# A nanobody interface on ribosomal protein uL22

An arginine projects from a helix of bacterial large ribosomal subunit protein uL22, amid a mixture of charged and hydrophobic side chains. This mostly helical surface is the target site for a nanobody. All structures and binding outcomes here are computer predictions, with none measured.

Target sequence: MESQAKSRFLRTSPLKMRRVLNQIKGQNVELALNYLHFSPKRSADFIEKALRSAVANFFESYEGKKITTHDLYIKHVRVDGGPALRRFRPMSMGRVGRIRRRTSHLTIVIEDKVKE

Starting nanobody: EVQLVESGGGVVQPGRSLRLSCAASGFNISIFAMHWVRQAPGKGLEWIGNIDYKGKTNYNPSLKSLVTISRDDSTNTLYLQMNSLRAEDTAIYYCARDIIGINPRPGDLRALDYWGKGTLVTVSS

The two are predicted to dock like this:
């Protein structure tokens, strides 16, 4: 059995997102949550929220009692580039500079590895 | 491996306060939502409240003014403070771990995957 969660328009770049995701892909969900929860990186906060949503989705559809969080593994992670956000900052001498802020779309798929 | 051990129960007089502890092992209490649930003799389970992974607490509205849930991440311990105890608060008190993610549903006991054995609290003269 598997479940997923998607988070769109995250205010972090795909590159920053992938750096954190590479540390957790394929891992047990509980171990990944430990890593993400204590990471100081902003991307880890976005990923933790998505991972917890995937876990909630799993147990919302799961009707048995054998599977717990210990039995869940990260099957697939995907980051796509989202639209850039344009921001303005005051610059010296009264000018306003244009800044492009990248966004990301995150997909996390989890699965159980409990043998039937 | 995952274990929850409640302590601090016993016989107390009405009107007194009591603090229960739940020692967790085999997992990090700070990444899960943790719950307190009680069962009075001959009655069903009653959800008391929880504390989520960000430290936010939620309480059963009927008990909100009487209880406080806290945790100590350094000792991996969950606490339940109960005030102004009455005879109707006599019950076995359990701590439990939530398997549901960001938005644990208050009172949904199906979401609790590991339970302690409970500690008995008896409120009598």
């Amino acid at each position: 059995m598997e479940s997923q969660a998607k988070s769109r328009f995250l205010r972090t770049s795909p590159l920053k997102m992938r750096r954190v995701l590479n540390q957790i892909k394929g891992q047990n969900v509980e171990l990944a949550l430990n890593y993400l929860h204590f990471s100081p990186k902003r991307s880890a906060d976005f990923i933790e929220k998505a991972l917890r949503s995937a876990v909630a989705n799993f147990f919302e559809s799961y009707e048995g009692k054998k599977i717990t969080t210990h039995d869940l593994y990260i099957k697939h992670v995907r980051v796509d580039g989202g639209p850039a956000l344009r921001r303005f900052r005051p610059m010296s001498m009264g000018r306003v500079g244009r800044i492009r802020r990248r966004t990301s779309h995150l997909t996390i798929v989890i699965e159980d590895k409990v043998k039937e | 491996e995952v274990q929850l051990v409640e302590s601090g129960g016993g016989v107390v007089q009405p009107g007194r306060s009591l603090r229960l502890s739940c020692a967790a092992s085999g997992f990090n209490i700070s990444i899960f939502a943790m719950h307190w649930v009680r069962q009075a003799p001959g009655k069903g389970l009653e959800w008391i409240g929880n504390i989520d992974y960000k430290g936010k607490t939620n309480y059963n509205p009927s008990l909100k003014s009487l209880v406080t849930i806290s945790r100590d991440d350094s000792t991996n311990t969950l606490y339940l403070q109960m005030n102004s105890l009455r005879a109707e608060d006599t019950a076995i008190y359990y701590c439990a771990r939530d398997i549901i993610g960001i938005n644990p549903r208050p009172g949904d006991l199906r979401a609790l995957d590991y339970w302690g054995k409970g500690t008995l609290v008896t409120v009598s003269s």

Numbering is sequential along each chain, without an antibody scheme. The target's arginine, Arg52, initially meets all three binding loops: CDR1, CDR2 and CDR3. Each step mutates the current lead, the best design so far, and is compared with it.

## CDR1 and the first half of CDR3

Under valine in place of Ile31 and asparagine in place of Ile99, the interface is predicted to become stronger. Val31 keeps the packing against target Leu33 and His37 but leaves Asn34. Where Ile99 only grazes the target, Asn99 rests against its Phe59 and forms a backbone hydrogen bond with its Thr69. That bond may explain the gain, though neither mutation is isolated. Both carry forward.

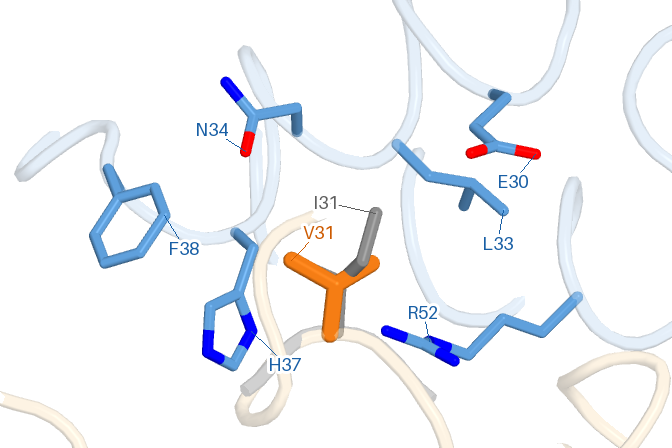
Valine (orange) in place of Ile31 (gray), with target residues including Leu33, His37 and Arg52 in blue. Only one of the repeated predictions is pictured each time, with dashes for its possible hydrogen bonds; the discussion ignores those that don't recur across predictions.

Computationally, the binder carrying threonine in place of Asn99 and glutamate in place of Ile102 binds comparably to the current lead, which is retained. Thr99 lies against target Thr69 without the hydrogen bond, while position 102 exchanges packing on target Ala56 for a salt bridge to Lys49. Gain and loss may cancel.

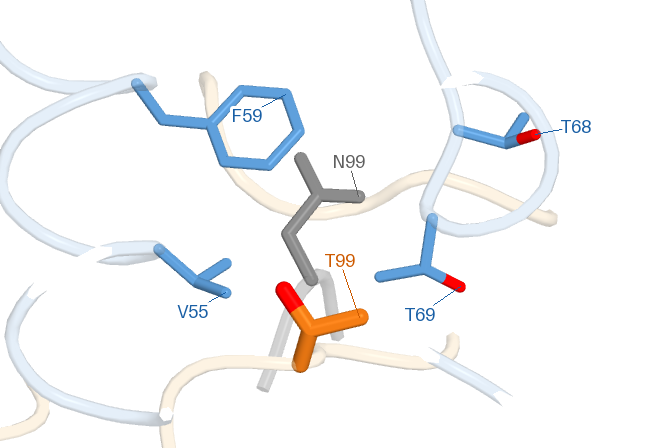
Threonine in place of Asn99, near target Phe59 and Thr69.

For the variant with serine in place of Val31 and isoleucine in place of Asn99, predicted binding deteriorates sharply. No reliable bound arrangement emerges, so there are no new contacts to explain the loss.

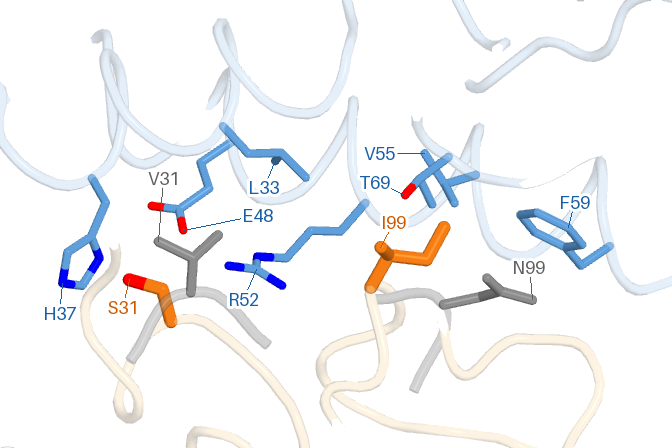
Serine in place of Val31 and isoleucine in place of Asn99, with target Leu33, His37 and Phe59.

With tyrosine in place of Arg97 and phenylalanine in place of Asp113, modelled binding falls. The salt bridge to target Glu30 becomes a hydrogen bond, while Phe113 keeps the contact with target Thr68. The binder shifts, and its Asn99 leaves target Phe59. Lost charge pairing plausibly contributes.

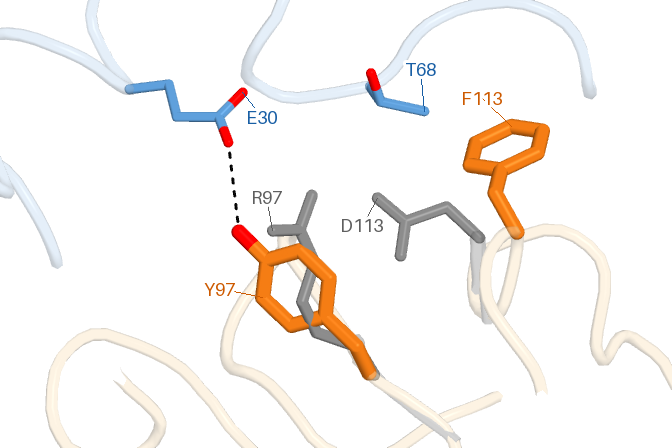
Tyrosine in place of Arg97 and phenylalanine in place of Asp113, near target Glu30 and Thr68, with the old binder overlaid on the new pose.

Against the current lead, the variant with glycine in place of Ile102 and serine in place of Arg105 ties on predicted affinity and is set aside. Packing on target Ala56 and a faint contact with Glu60 disappear, while binder Phe32 reaches target Thr69. Neither replaced side chain appears essential in this setting.

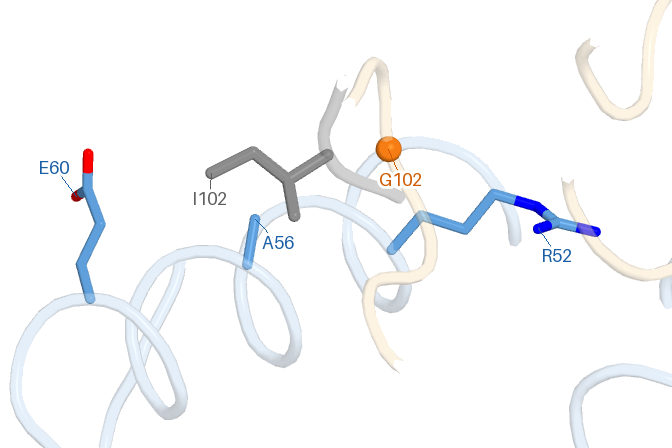
Glycine in place of Ile102, near target Arg52, Ala56 and Glu60.

## The flanking contacts and the base of CDR3

Lysine in place of Ser30 is expected to weaken the complex. Serine makes a backbone hydrogen bond with target His37, whereas lysine only brushes that residue. The long, charged side chain may prevent the close approach this bond requires.

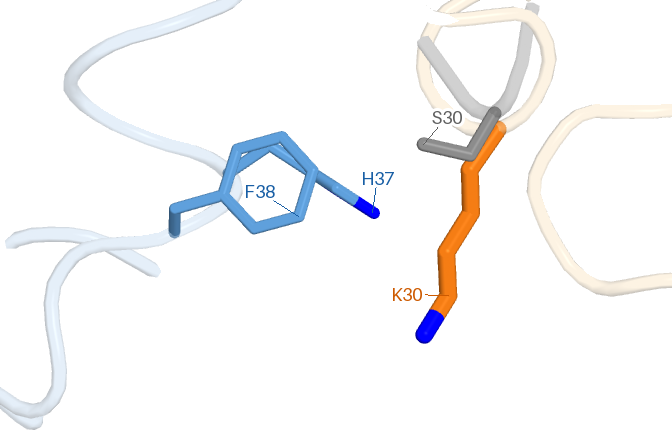
Lysine in place of Ser30, beside target His37 and Phe38.

Under glutamate in place of Tyr53, the modelled interface becomes weaker. Both residues lie against target Arg52, but glutamate forms no salt bridge despite its opposite charge. A broad aromatic ring probably suits this arginine better.

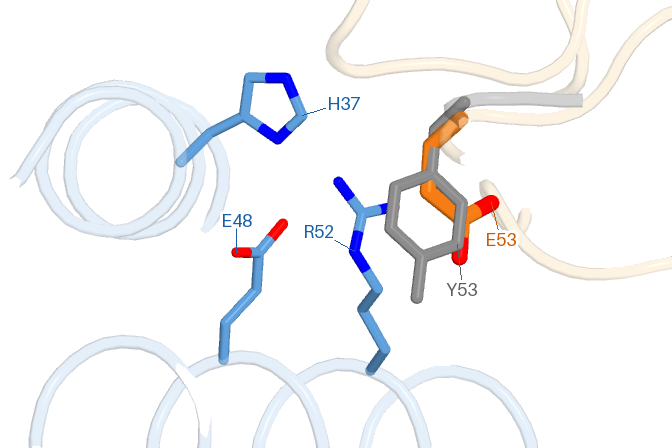
Glutamate in place of Tyr53, near target His37, Glu48 and Arg52.

Computationally, the binder carrying leucine in place of Tyr114 binds less favorably than the current lead. Tyrosine rests on target Thr68 and His70, while leucine holds no lasting contact, presumably for lack of reach.

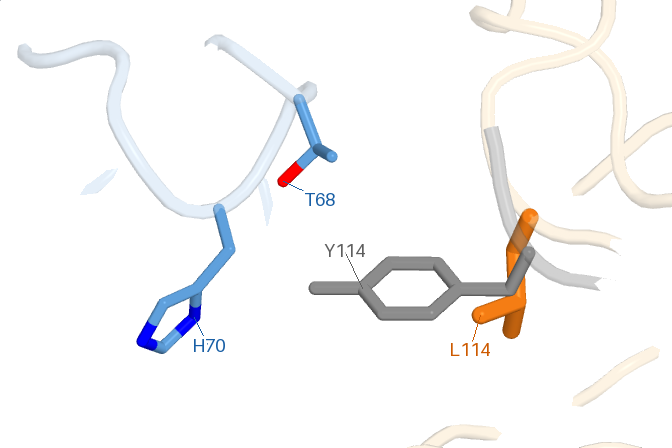
Leucine in place of Tyr114, with target Thr68 and His70.

For the variant with histidine in place of both Arg97 and Asn99, predicted binding deteriorates. His99 keeps backbone hydrogen bonding with target Thr69, but His97 loses the salt bridge to target Glu30. Binder Asn28 and Asp113 also lose contacts. Shorter and mostly uncharged, histidine is probably a poor substitute for this arginine.

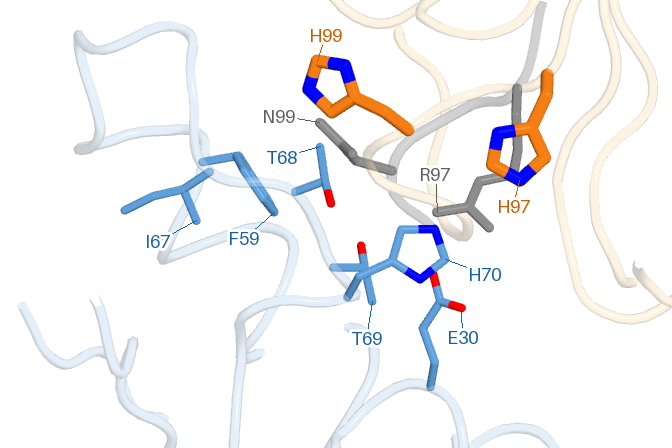
Histidines in place of Arg97 and Asn99, near target Glu30, Phe59 and Thr69.

## The middle of CDR3 and the surrounding aromatics

With valine in place of Met34 and arginine in place of Pro104, computed binding rises. Binder position 34 has no stable target contact before or after. Unlike proline, Arg104 reaches the target, lying against Ala56, hydrogen bonding to Asn57 and forming a salt bridge with Glu60. These contacts are the likelier explanation, although an indirect effect of Val34 remains possible. Both mutations join the current lead.

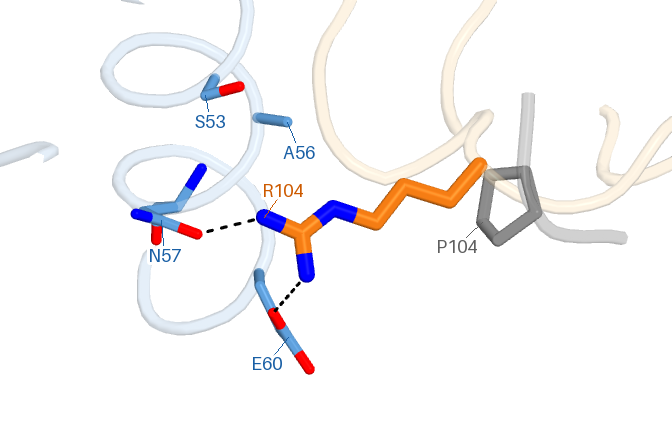
Arginine in place of Pro104, near target Ala56, Asn57 and Glu60.

Against the current lead, the variant with phenylalanine in place of Gly101 loses on predicted affinity. Phe101 merely skims target Ala56 and Glu60. Binder Ile102 gains packing, but Val31, Tyr53 and Ile100 each lose some, suggesting that the added bulk unsettles the fit.

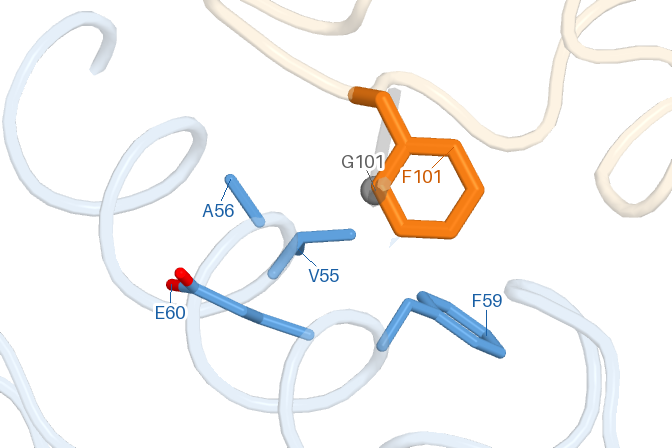
Phenylalanine in place of Gly101, near target Ala56 and Glu60.

Tyrosine in place of Phe32, together with aspartate in place of Gly101, is expected to weaken the complex greatly. Position 32 trades packing against target Glu30, Leu33 and Thr69 for a hydrogen bond to Glu30. Asp101 finds no charged partner, and binder Arg104 leaves target Ala56. Either polar addition could be costly.

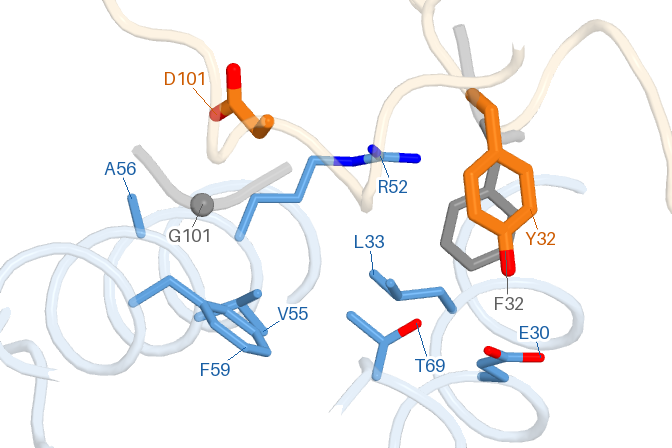
Tyrosine in place of Phe32 and aspartate in place of Gly101, with target Glu30, Leu33 and Ala56.

Under leucine in place of Gly101, the interface is predicted to become weaker. Leucine settles against target Leu33, Arg52 and Val55, and binder Asn99 gains contacts, but binder Val31 loses its packing on target Leu33, Asn34 and Phe38. The new contacts seem to come at CDR1's expense.

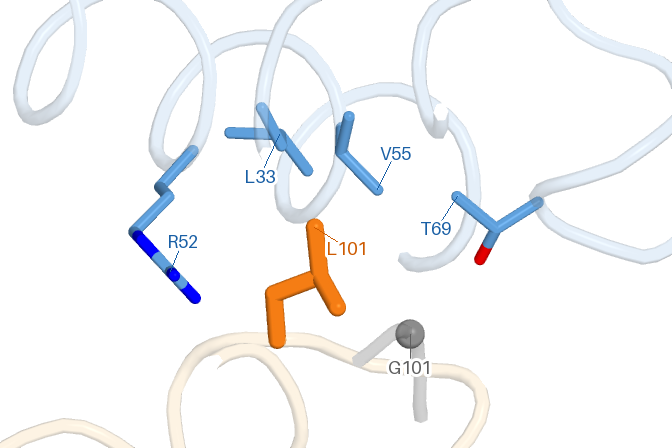
Leucine in place of Gly101, near target Leu33, Arg52 and Val55, with the old binder overlaid on the new pose.

Computationally, the binder carrying glycine in place of Arg97 and glutamine in place of Gly101 binds far less favorably than the current lead. Its placement is too uncertain for contacts to be read. Removing the partner of target Glu30 and enlarging binder position 101 may both contribute.

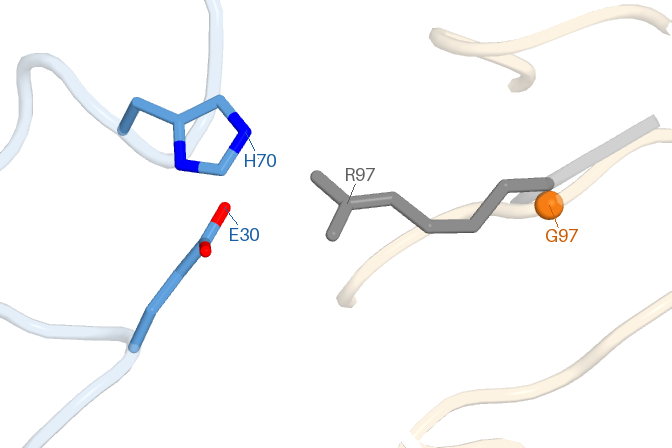
Glycine in place of Arg97, with target Glu30 and His70.

For the variant with phenylalanine in place of Tyr53 and threonine in place of Tyr114, modelled binding deteriorates. Phe53 preserves the packing against target Glu48 and Arg52, whereas Thr114 loses target His70. Binder Arg104 also parts from target Ala56 and Asn57. The earlier leucine result points toward position 114, without clearing position 53.

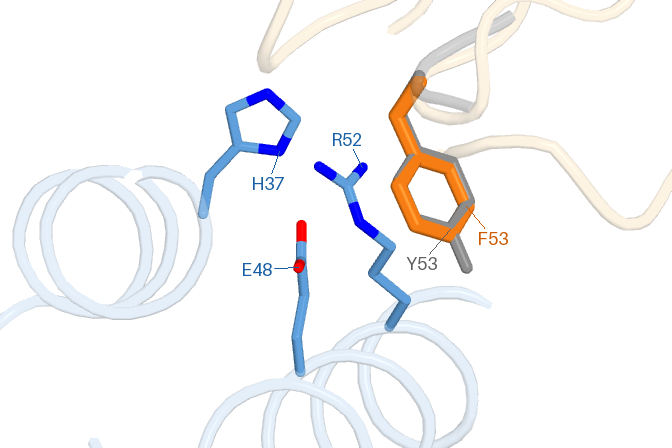
Phenylalanine in place of Tyr53, near target His37, Glu48 and Arg52.

With glycine in place of Ile100, predicted binding rises sharply. Isoleucine's packing against target Arg52 and Val55 gives way to a backbone hydrogen bond with Arg52. Binder Ile102 now lies against that arginine and bonds to it backbone to backbone. Binder Tyr53 reaches target His37, although Arg104 leaves target Ala56. Glycine's small size and flexibility probably let the loop's main chain approach the helix. This variant becomes the current lead.

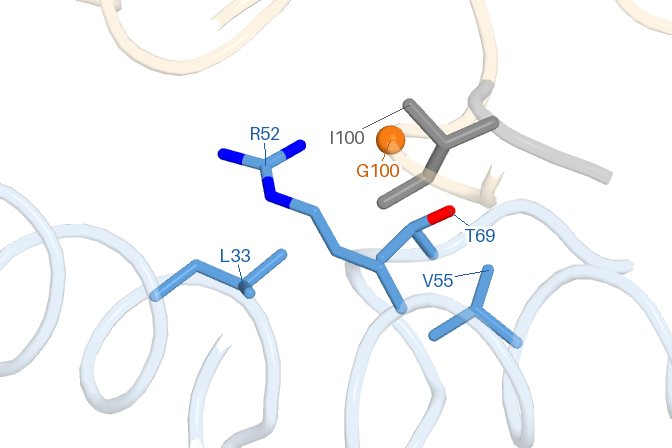
Glycine in place of Ile100, near target Arg52 and Val55.

Against the current lead, the variant with isoleucine in place of Asn99 and glycine in place of Ile102 loses heavily on predicted affinity. Ile99 still meets target Phe59 but lacks the bond to Thr69. Gly102 loses hold of target Arg52 and Ser53, and binder Asn28, Phe32 and Arg104 also shed contacts. Glycine at 102 appears tolerated earlier, so either Ile102 matters more in this loop or position 99 drives the loss.

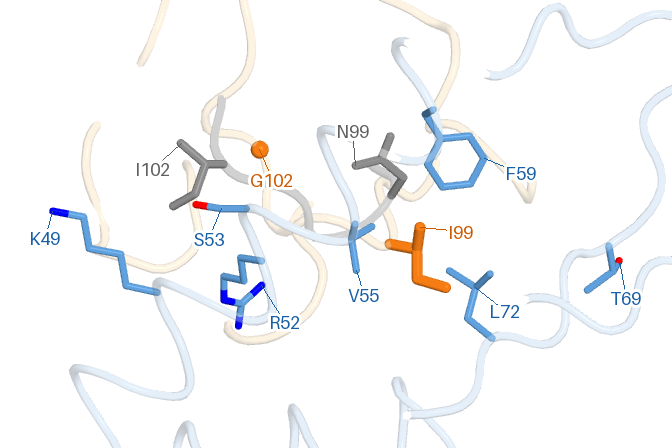
Isoleucine in place of Asn99 and glycine in place of Ile102, with target Arg52, Phe59 and Thr69.

## The whole interface

The best design carries Val31, Val34, Asn99, Gly100 and Arg104. It is predicted to bind far better than the starting nanobody, and its interface is modelled with confidence.

Final nanobody: EVQLVESGGGVVQPGRSLRLSCAASGFNISVFAVHWVRQAPGKGLEWIGNIDYKGKTNYNPSLKSLVTISRDDSTNTLYLQMNSLRAEDTAIYYCARDNGGINRRPGDLRALDYWGKGTLVTVSS

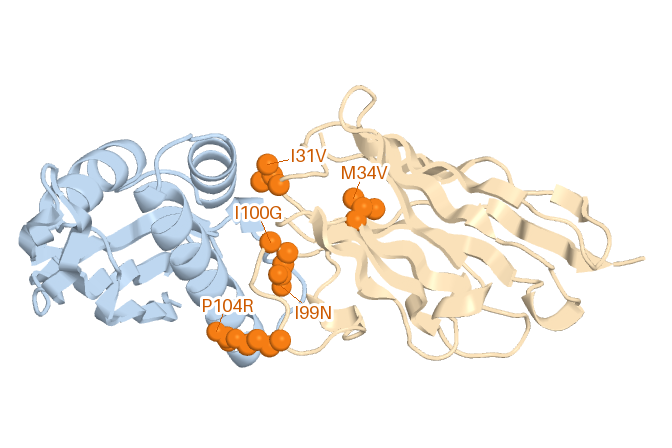
The final complex, with the target pale blue, the binder pale orange and side chains that differ from the start as orange spheres.

The predictions favor a binder that brings its CDR3 backbone close to target Arg52, with glycines at 100 and 101, isoleucine at 102 and an aromatic ring nearby at 53. They also favor arginines at binder positions 97 and 104, paired with target Glu30 and Glu60, and asparagine at 99 beside target Phe59 and Thr69. In CDR1, small Ser30 and hydrophobic Val31 and Phe32 suit the target helix bearing Leu33 and His37, while binder Tyr114 supplies the reach to target Thr68. Support is most direct at 30, 53, 100, 101 and 114, where single mutations isolate the effect.

The predictions disfavor bulk at binder position 101, lysine at 30, glutamate at 53, shorter side chains at 114 and designs that give up the salt bridge at 97. Added side-chain contact is a poor guide to predicted affinity on this surface, where leaving room for backbone hydrogen bonds appears to be worth more.